The target is 1,4-dihydroxy-2-naphthoyl-CoA hydrolase from Prochlorococcus marinus.

Target sequence: MLNSLLPADWLYLERIVRFGETDSAGVIHFYQLLRWCHESWEESLERYGLKAADVFPNILNKEKQPLVALPIIHCEADFWKPLQTGDHISIELLPKKISAGSFQVTFKFKRGDNYVAQALIQHQAINSQTRSCCELSTKINSWLAESLCID

Starting minibinder sequence: GADDEEVEEFLEKFEEILREGREGEKEQADNPEIDFYLRIVLDPDTGIIEVRLNVNGEVRELSASKALARKAFRVMEKRYPLLMSLFYVPN

Backbone model:
């Protein structure tokens, strides 16, 4: 058992709604869900074993910048129940490769046993210097492949 | 490119979408059966941006051609820098 990590270790996450994510009346900014999706994906990569500097720009090491950027080109969200400061949210990630150069992640948000929202984010690989569409990096492909093993 | 009036109209409609989403969220607290859906597309091939918000059957749509999207996106980056940094930037 050299590797005890299972896909659930990087595909099931938790967070707490913070006051800074709401307006002054305590109403959450609904588009904050998109930031949660992106942050959850970042956390998933980290738990899987990828370093942020390998995927995202790093001002501290200009010589070792990622060659591939992964901006969002499509997102959708269904909002079923409002969220408030202090809510404990569980997040399930369902990654899916779309093409050699793109993938999507479906995010299911729960409070207790109740679904409160669902989102889908699609990422497109682009060359960081030319901004042309390109293939996904080996590291991202590895994360996608290992994330499908439990299905 | 797009002139300043076109950019201003796009931004005003975008701000309206944000306000409608926040009002829909508050309304949903009292009426959980309310349909609340958001879709954003930033097509890398055409540079077209599309936004659609549906709250309780009331649909708000916004789109911009490549030239308009590029100018509007630079203003939006200043207003919503953490959100906009996640998305594809039109050429």
């Amino acid at each position: 058992m050299l590797n005890s990590l299972l896909p659930a270790d990087w595909l099931y996450l938790e967070r707490i709604v913070r006051f800074g994510e709401t307006d002054s009346a305590g109403v959450i900014h609904f588009y904050q869900l998109l930031r949660w999706c992106h942050e959850s994906w970042e956390e998933s990569l980290e738990r899987y074993g990828l370093k942020a500097a390998d995927v995202f720009p790093n001002i501290l090491n200009k010589e070792k910048q990622p060659l591939v950027a992964l901006p969002i080109i499509h997102c959708e969200a269904d909002f079923w129940k409002p969220l408030q400061t202090g809510d404990h949210i569980s997040i399930e990630l369902l990654p899916k490769k779309i093409s050699a150069g793109s993938f999507q992640v479906t995010f299911k948000f729960k409070r207790g046993d109740n679904y409160v929202a669902q989102a889908l984010i699609q990422h497109q690989a682009i060359n960081s210097q030319t901004r042309s569409c390109c293939e996904l990096s080996t590291k991202i492909n590895s994360w996608l492949a290992e994330s499908l093993c439990i299905d | 490119g797009a002139d300043d009036e076109e950019v201003e109209e796009f931004l005003e409609k975008f701000e309206e979408i944000l306000r409608e989403g926040r009002e829909g969220e508050k309304e949903q607290a009292d009426n959980p059966e309310i349909d609340f859906y958001l879709r954003i597309v930033l097509d890398p091939d055409t540079g077209i941006i599309e936004v659609r918000l549906n709250v309780n059957g009331e649909v708000r749509e916004l789109s911009a051609s490549k030239a308009l999207a590029r100018k509007a996106f630079r203003v939006m980056e200043k207003r919503y820098p953490l959100l906009m940094s996640l998305f594809y930037v039109p050429n």

All structures here, and all verdicts on whether an edit strengthens, weakens or maintains binding, are computed rather than measured.

## Mutant 1: L86F

Q: What does L86F, in the binder's third helix, do to the starting design?

A: It makes a poorer predicted binder, so the start remains the baseline. Phenylalanine keeps leucine's contacts with target H38 and I72 and also reaches R35. Elsewhere, binder E25 and Q28 lose hydrogen bonds to the target backbone at F30 and W80, suggesting that accommodating the ring disturbs the wider fit.

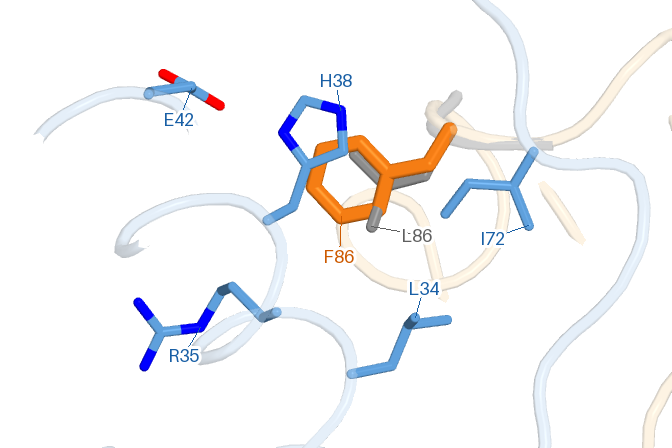
L86F, with the old side chain gray, the new one orange, and target residues including R35, H38 and I72 blue. In every panel, a dashed line is a polar contact in that particular model; the description keeps to bonds found in a majority of the models.

## Mutant 2: A29F

Q: How does A29F, which puts a large ring in the binder's first helix, fare?

A: It ranks worse than the baseline. Alanine only grazes target P82, whereas phenylalanine lies against V27, P82 and Q84. But binder Q28 loses its hold on target W80, and binder L18 leaves target Y31, losses that may outweigh the new packing.

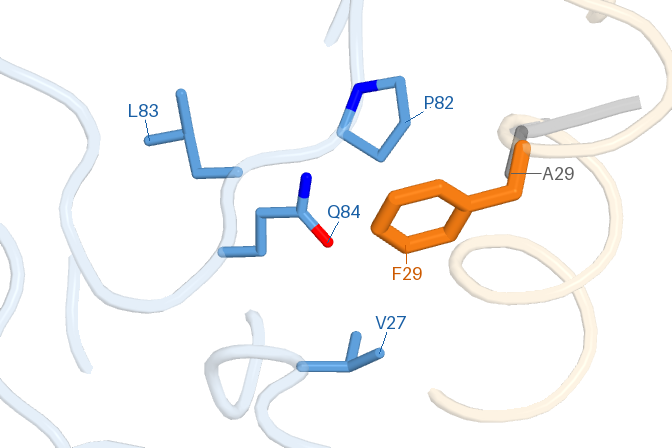
A29F beside target V27, P82 and Q84.

## Mutant 3: A29L

Q: And a branched side chain at the same position, A29L?

A: Predicted affinity is again lower. Leucine rests on target P82, while binder E25 comes away from target V27 and I28, and binder L18 from target Y31. Both larger residues rearrange this helix's contacts, so alanine, which stays, probably suits the space better.

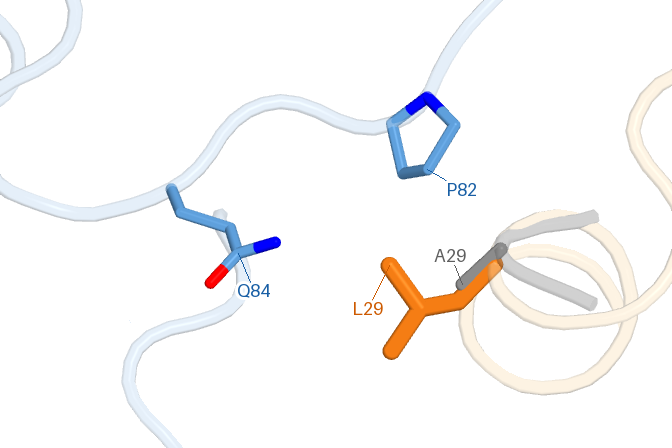
A29L with target P82 and Q84.

## Mutant 4: P32Y

Q: What follows from P32Y, in the binder loop between the first helix and first strand?

A: The mutant ranks far worse and is set aside. Proline only brushes target W80, and with tyrosine the binder cannot be placed reliably, so contacts offer no explanation. Proline's rigid backbone may help shape the loop.

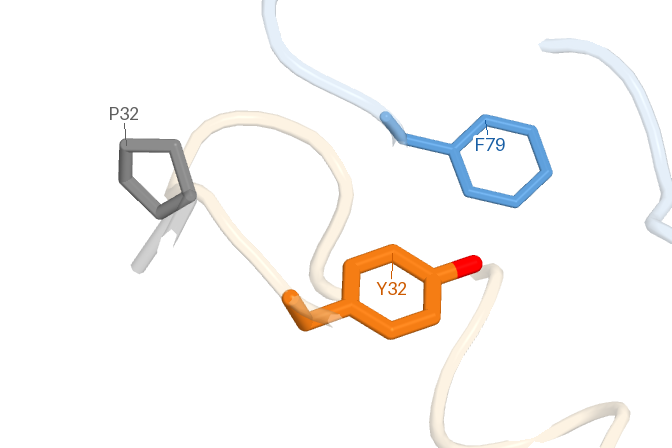
P32Y near target F79, with the old binder laid onto the new pose.

## Mutant 5: Y88L

Q: What about Y88L, in the loop at the binder's C-terminal end?

A: This is a better predicted binder and becomes the baseline. Leucine retains tyrosine's contact with target P71 but loses the packing against I73 and the backbone hydrogen bond with I72. Meanwhile binder L42 meets target I72, binder D45 forms a salt bridge with target R131, and binder S85 hydrogen-bonds to target R35. The benefit may come from these surrounding adjustments.

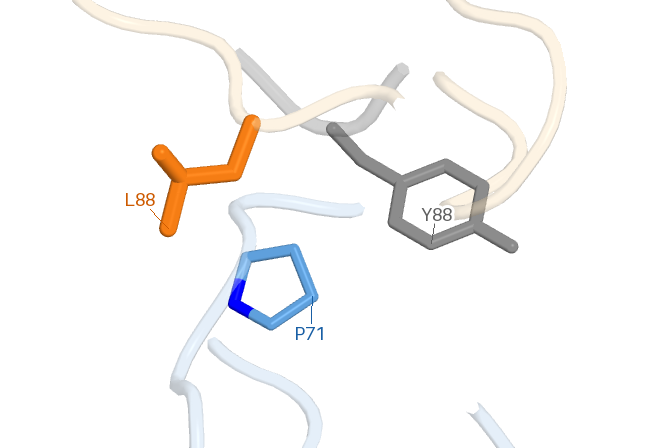
Y88L beside target P71, with the old binder overlaid on the new pose.

## Mutant 6: L82E

Q: How does a negative charge in the third helix, L82E, compare?

A: Predicted affinity is far lower, and leucine stays. Its backbone hydrogen bond to target R35 gives way to packing and a salt bridge between glutamate and that arginine. Binder R22 loses target H29 and binder L42 loses target I72, but other contacts form, so the size of the drop is not readily explained.

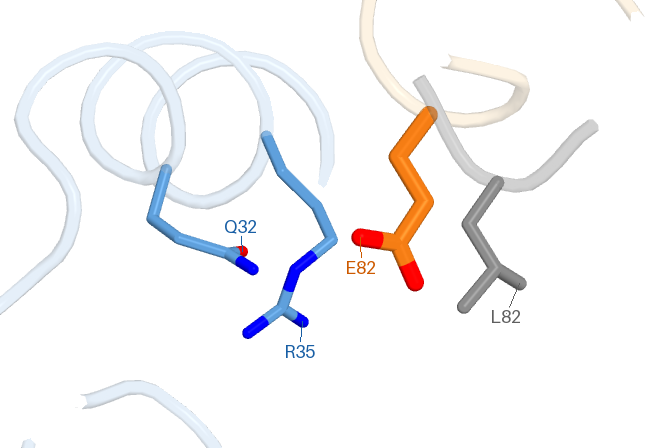
L82E with target Q32 and R35.

## Mutant 7: E25M and K26E

Q: What happens when the first helix takes E25M and K26E together?

A: The pair ranks slightly better, and both edits enter the baseline. Binder E25 touched target H29 and F30 and hydrogen-bonded to the latter's backbone; methionine instead finds suitably nonpolar partners in target V27 and P82. Binder K26 scarcely reached target D23, while the new glutamate sits against target A25.

The pose also shifts, and the binder's first strand changes register: its L38 replaces its F36 as the backbone partner of target F79. Neither edit can be credited alone.

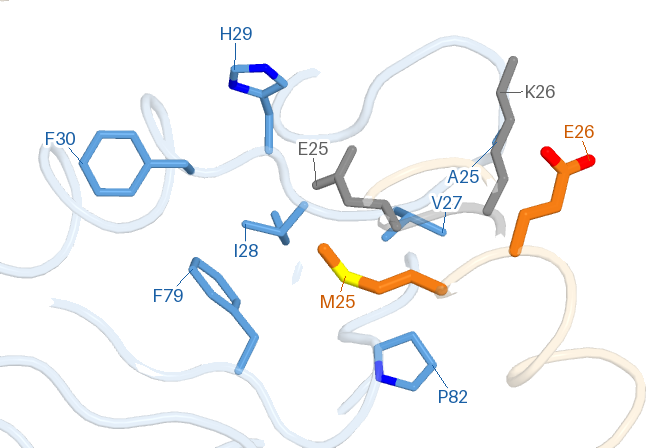
E25M and K26E among target A25, V27, H29, F30 and P82.

## Mutant 8: F87Q

Q: What does a polar side chain, F87Q, do in the binder's C-terminal loop?

A: Predicted affinity is about the same, and the baseline stands. Phenylalanine lies against target L34, I72 and C75; glutamine instead touches P71 and makes a backbone hydrogen bond with I72. Binder L42 picks up target C75, perhaps offsetting the ring's absence.

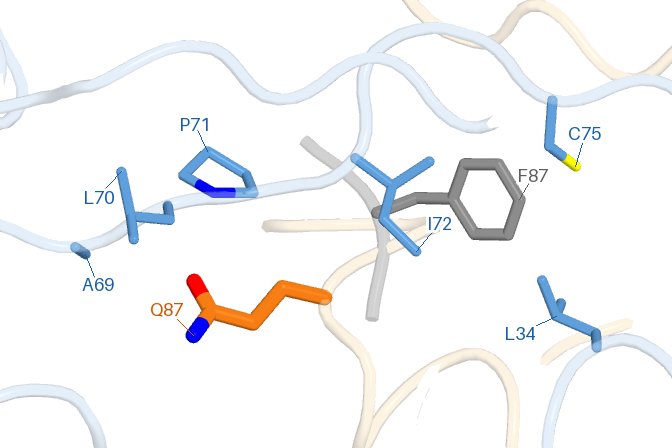
F87Q with target L34, P71, I72 and C75.

## Mutant 9: Q28D

Q: How does Q28D, a shorter, acidic residue in the first helix, turn out?

A: It ranks about level with the baseline and is not kept. Aspartate preserves the contact with target P82 but lacks glutamine's hydrogen bond to the target W80 backbone. That bond may contribute little, or new packing by binder L18 and R22 may compensate.

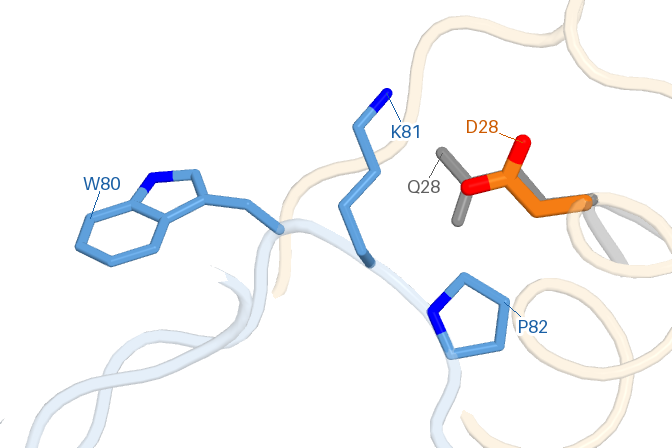
Q28D beside target W80, K81 and P82.

## Mutant 10: L86M

Q: What comes of L86M, a swap between similarly sized nonpolar residues in the third helix?

A: The result is a far poorer predicted binder. Methionine keeps the contacts with target H38 and I72, yet the pose moves, taking binder R22 off target H29 and binder M25 off target P82. Since phenylalanine also ranked worse here, the shape of leucine, which stays, seems to matter beyond its hydrophobicity.

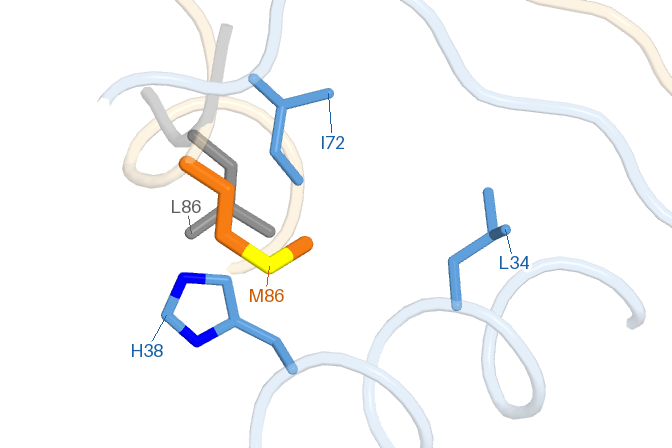
L86M with target L34, H38 and I72.

## Mutant 11: L38V and L42G

Q: What if L38V and L42G trim the side chains of the binder's first strand?

A: Predicted affinity hardly changes, and neither edit is adopted. The pose shifts, with binder position 38 changing its backbone partner from target F79 to A77, and position 42 from target C75 to I73. Valine takes up contact with target F30 as glycine gives it up. The strand regains its starting register, and continued backbone pairing may explain the tolerance.

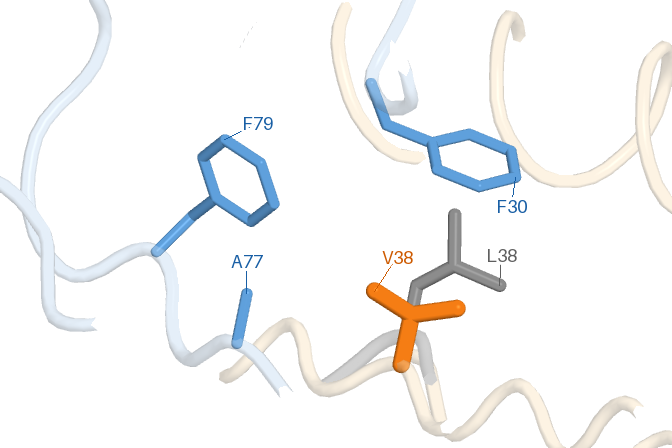
L38V with target F30, A77 and F79, the old binder superimposed on the new pose.

## Mutant 12: Q28A

Q: Back in the first helix, what does Q28A do?

A: It gives a comparable predicted binder, leaving the baseline in place. Alanine still touches target P82, though it cannot reproduce glutamine's hydrogen bond to target W80. This adds to the case that the bond is dispensable in this baseline.

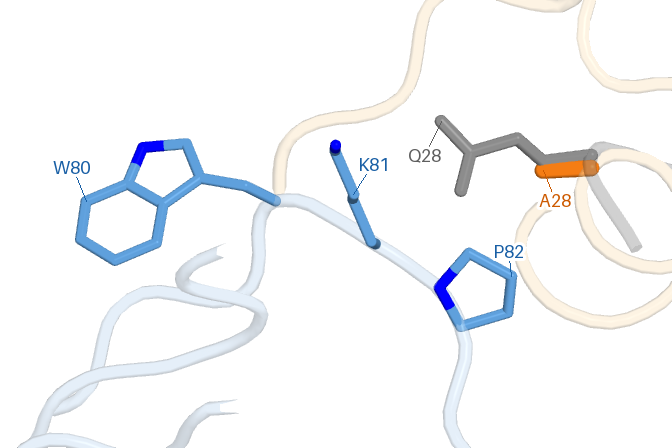
Q28A near target W80, K81 and P82.

## Mutant 13: Q28L

Q: And a larger nonpolar residue there, Q28L?

A: This too ranks about the same, so glutamine remains. Leucine meets target P82 without bonding to W80. All the residues tried here reach that proline, which suggests the position asks little of size or polarity.

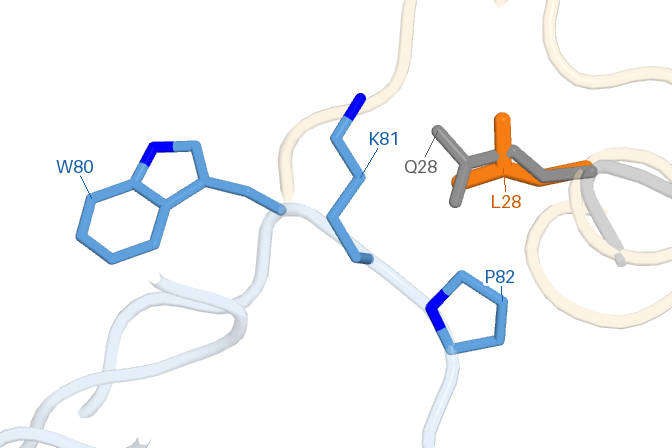
Q28L alongside target W80, K81 and P82.

## Mutant 14: R22L

Q: What is the effect of R22L, which removes a positive charge from the first helix?

A: Predicted affinity is slightly higher, and the edit joins the baseline. Arginine both hydrogen-bonded to target H29 and leaned against it; leucine keeps only the packing. A compact nonpolar side chain may cover the histidine ring at less cost than a flexible, charged one.

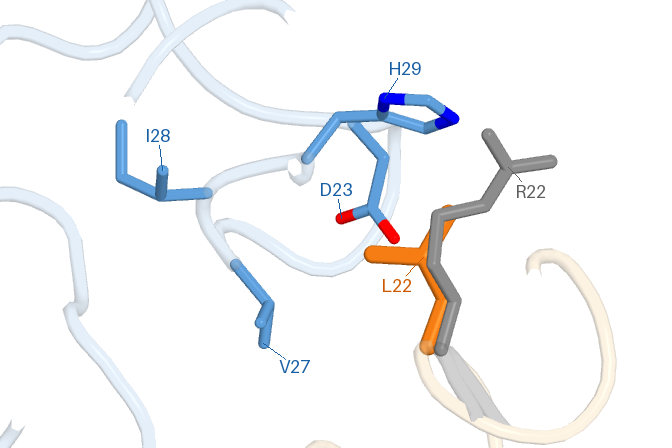
R22L with target D23, V27, I28 and H29.

## Mutant 15: L82E and L88Y

Q: How does this baseline respond to L82E in the third helix together with L88Y in the following loop?

A: The mutant ranks about the same and is not carried forward. Binder L82 had no stable partner, while glutamate forms a salt bridge with target R35. Tyrosine keeps leucine's contacts with target P71, I72 and I126 but loses I73. Earlier comparisons favored leucine at both positions, so those preferences may depend on the pose or on the accompanying edits.

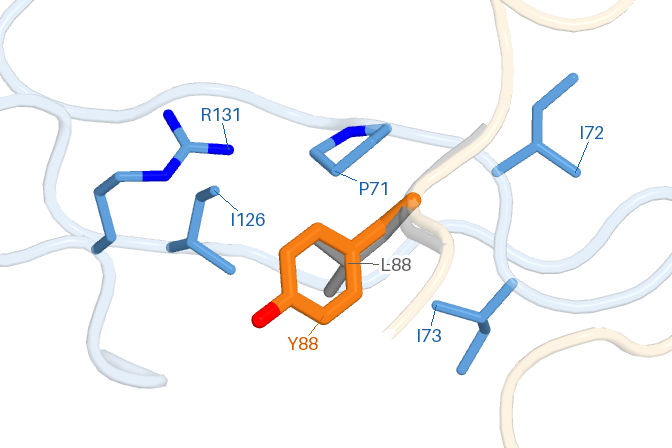
L88Y among target P71, I72, I73 and I126.

## What the target wants

The best design carries R22L, E25M, K26E and Y88L. It is a far better predicted binder than the start, with a confidently modelled interface.

Final sequence: GADDEEVEEFLEKFEEILREGLEGMEEQADNPEIDFYLRIVLDPDTGIIEVRLNVNGEVRELSASKALARKAFRVMEKRYPLLMSLFLVPN

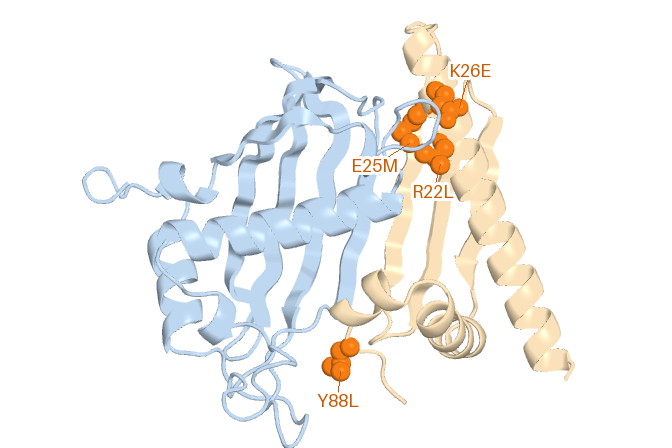
The whole final complex, with the target pale blue, the binder pale orange and side chains that differ from the start as orange spheres.

The predictions favor a binder strand paired with the target's own, with the backbones of binder L38, I40 and L42 bonded to target F79, A77 and C75. Alongside, positively charged binder R39 forms salt bridges with target E76 and D78, though no mutant tests it.

Nonpolar packing flanks this strand. In the first helix, the predictions slightly favor binder L22 against target H29, and binder M25, tested only together with E26, against target V27, F79 and P82. Toward the C-terminus, they favor binder L86 against target H38 and, depending on context, binder L88 against target P71, I73 and I126. Binder position 28 accepts varied side chains, and 87 tolerates glutamine.

The predictions argue against bulk at binder position 29, tyrosine in place of proline 32, and phenylalanine or methionine at 86. Glutamate at 82 brings no predicted gain in either mutant despite its salt bridge, so an added contact is best judged together with what changes across the rest of the interface.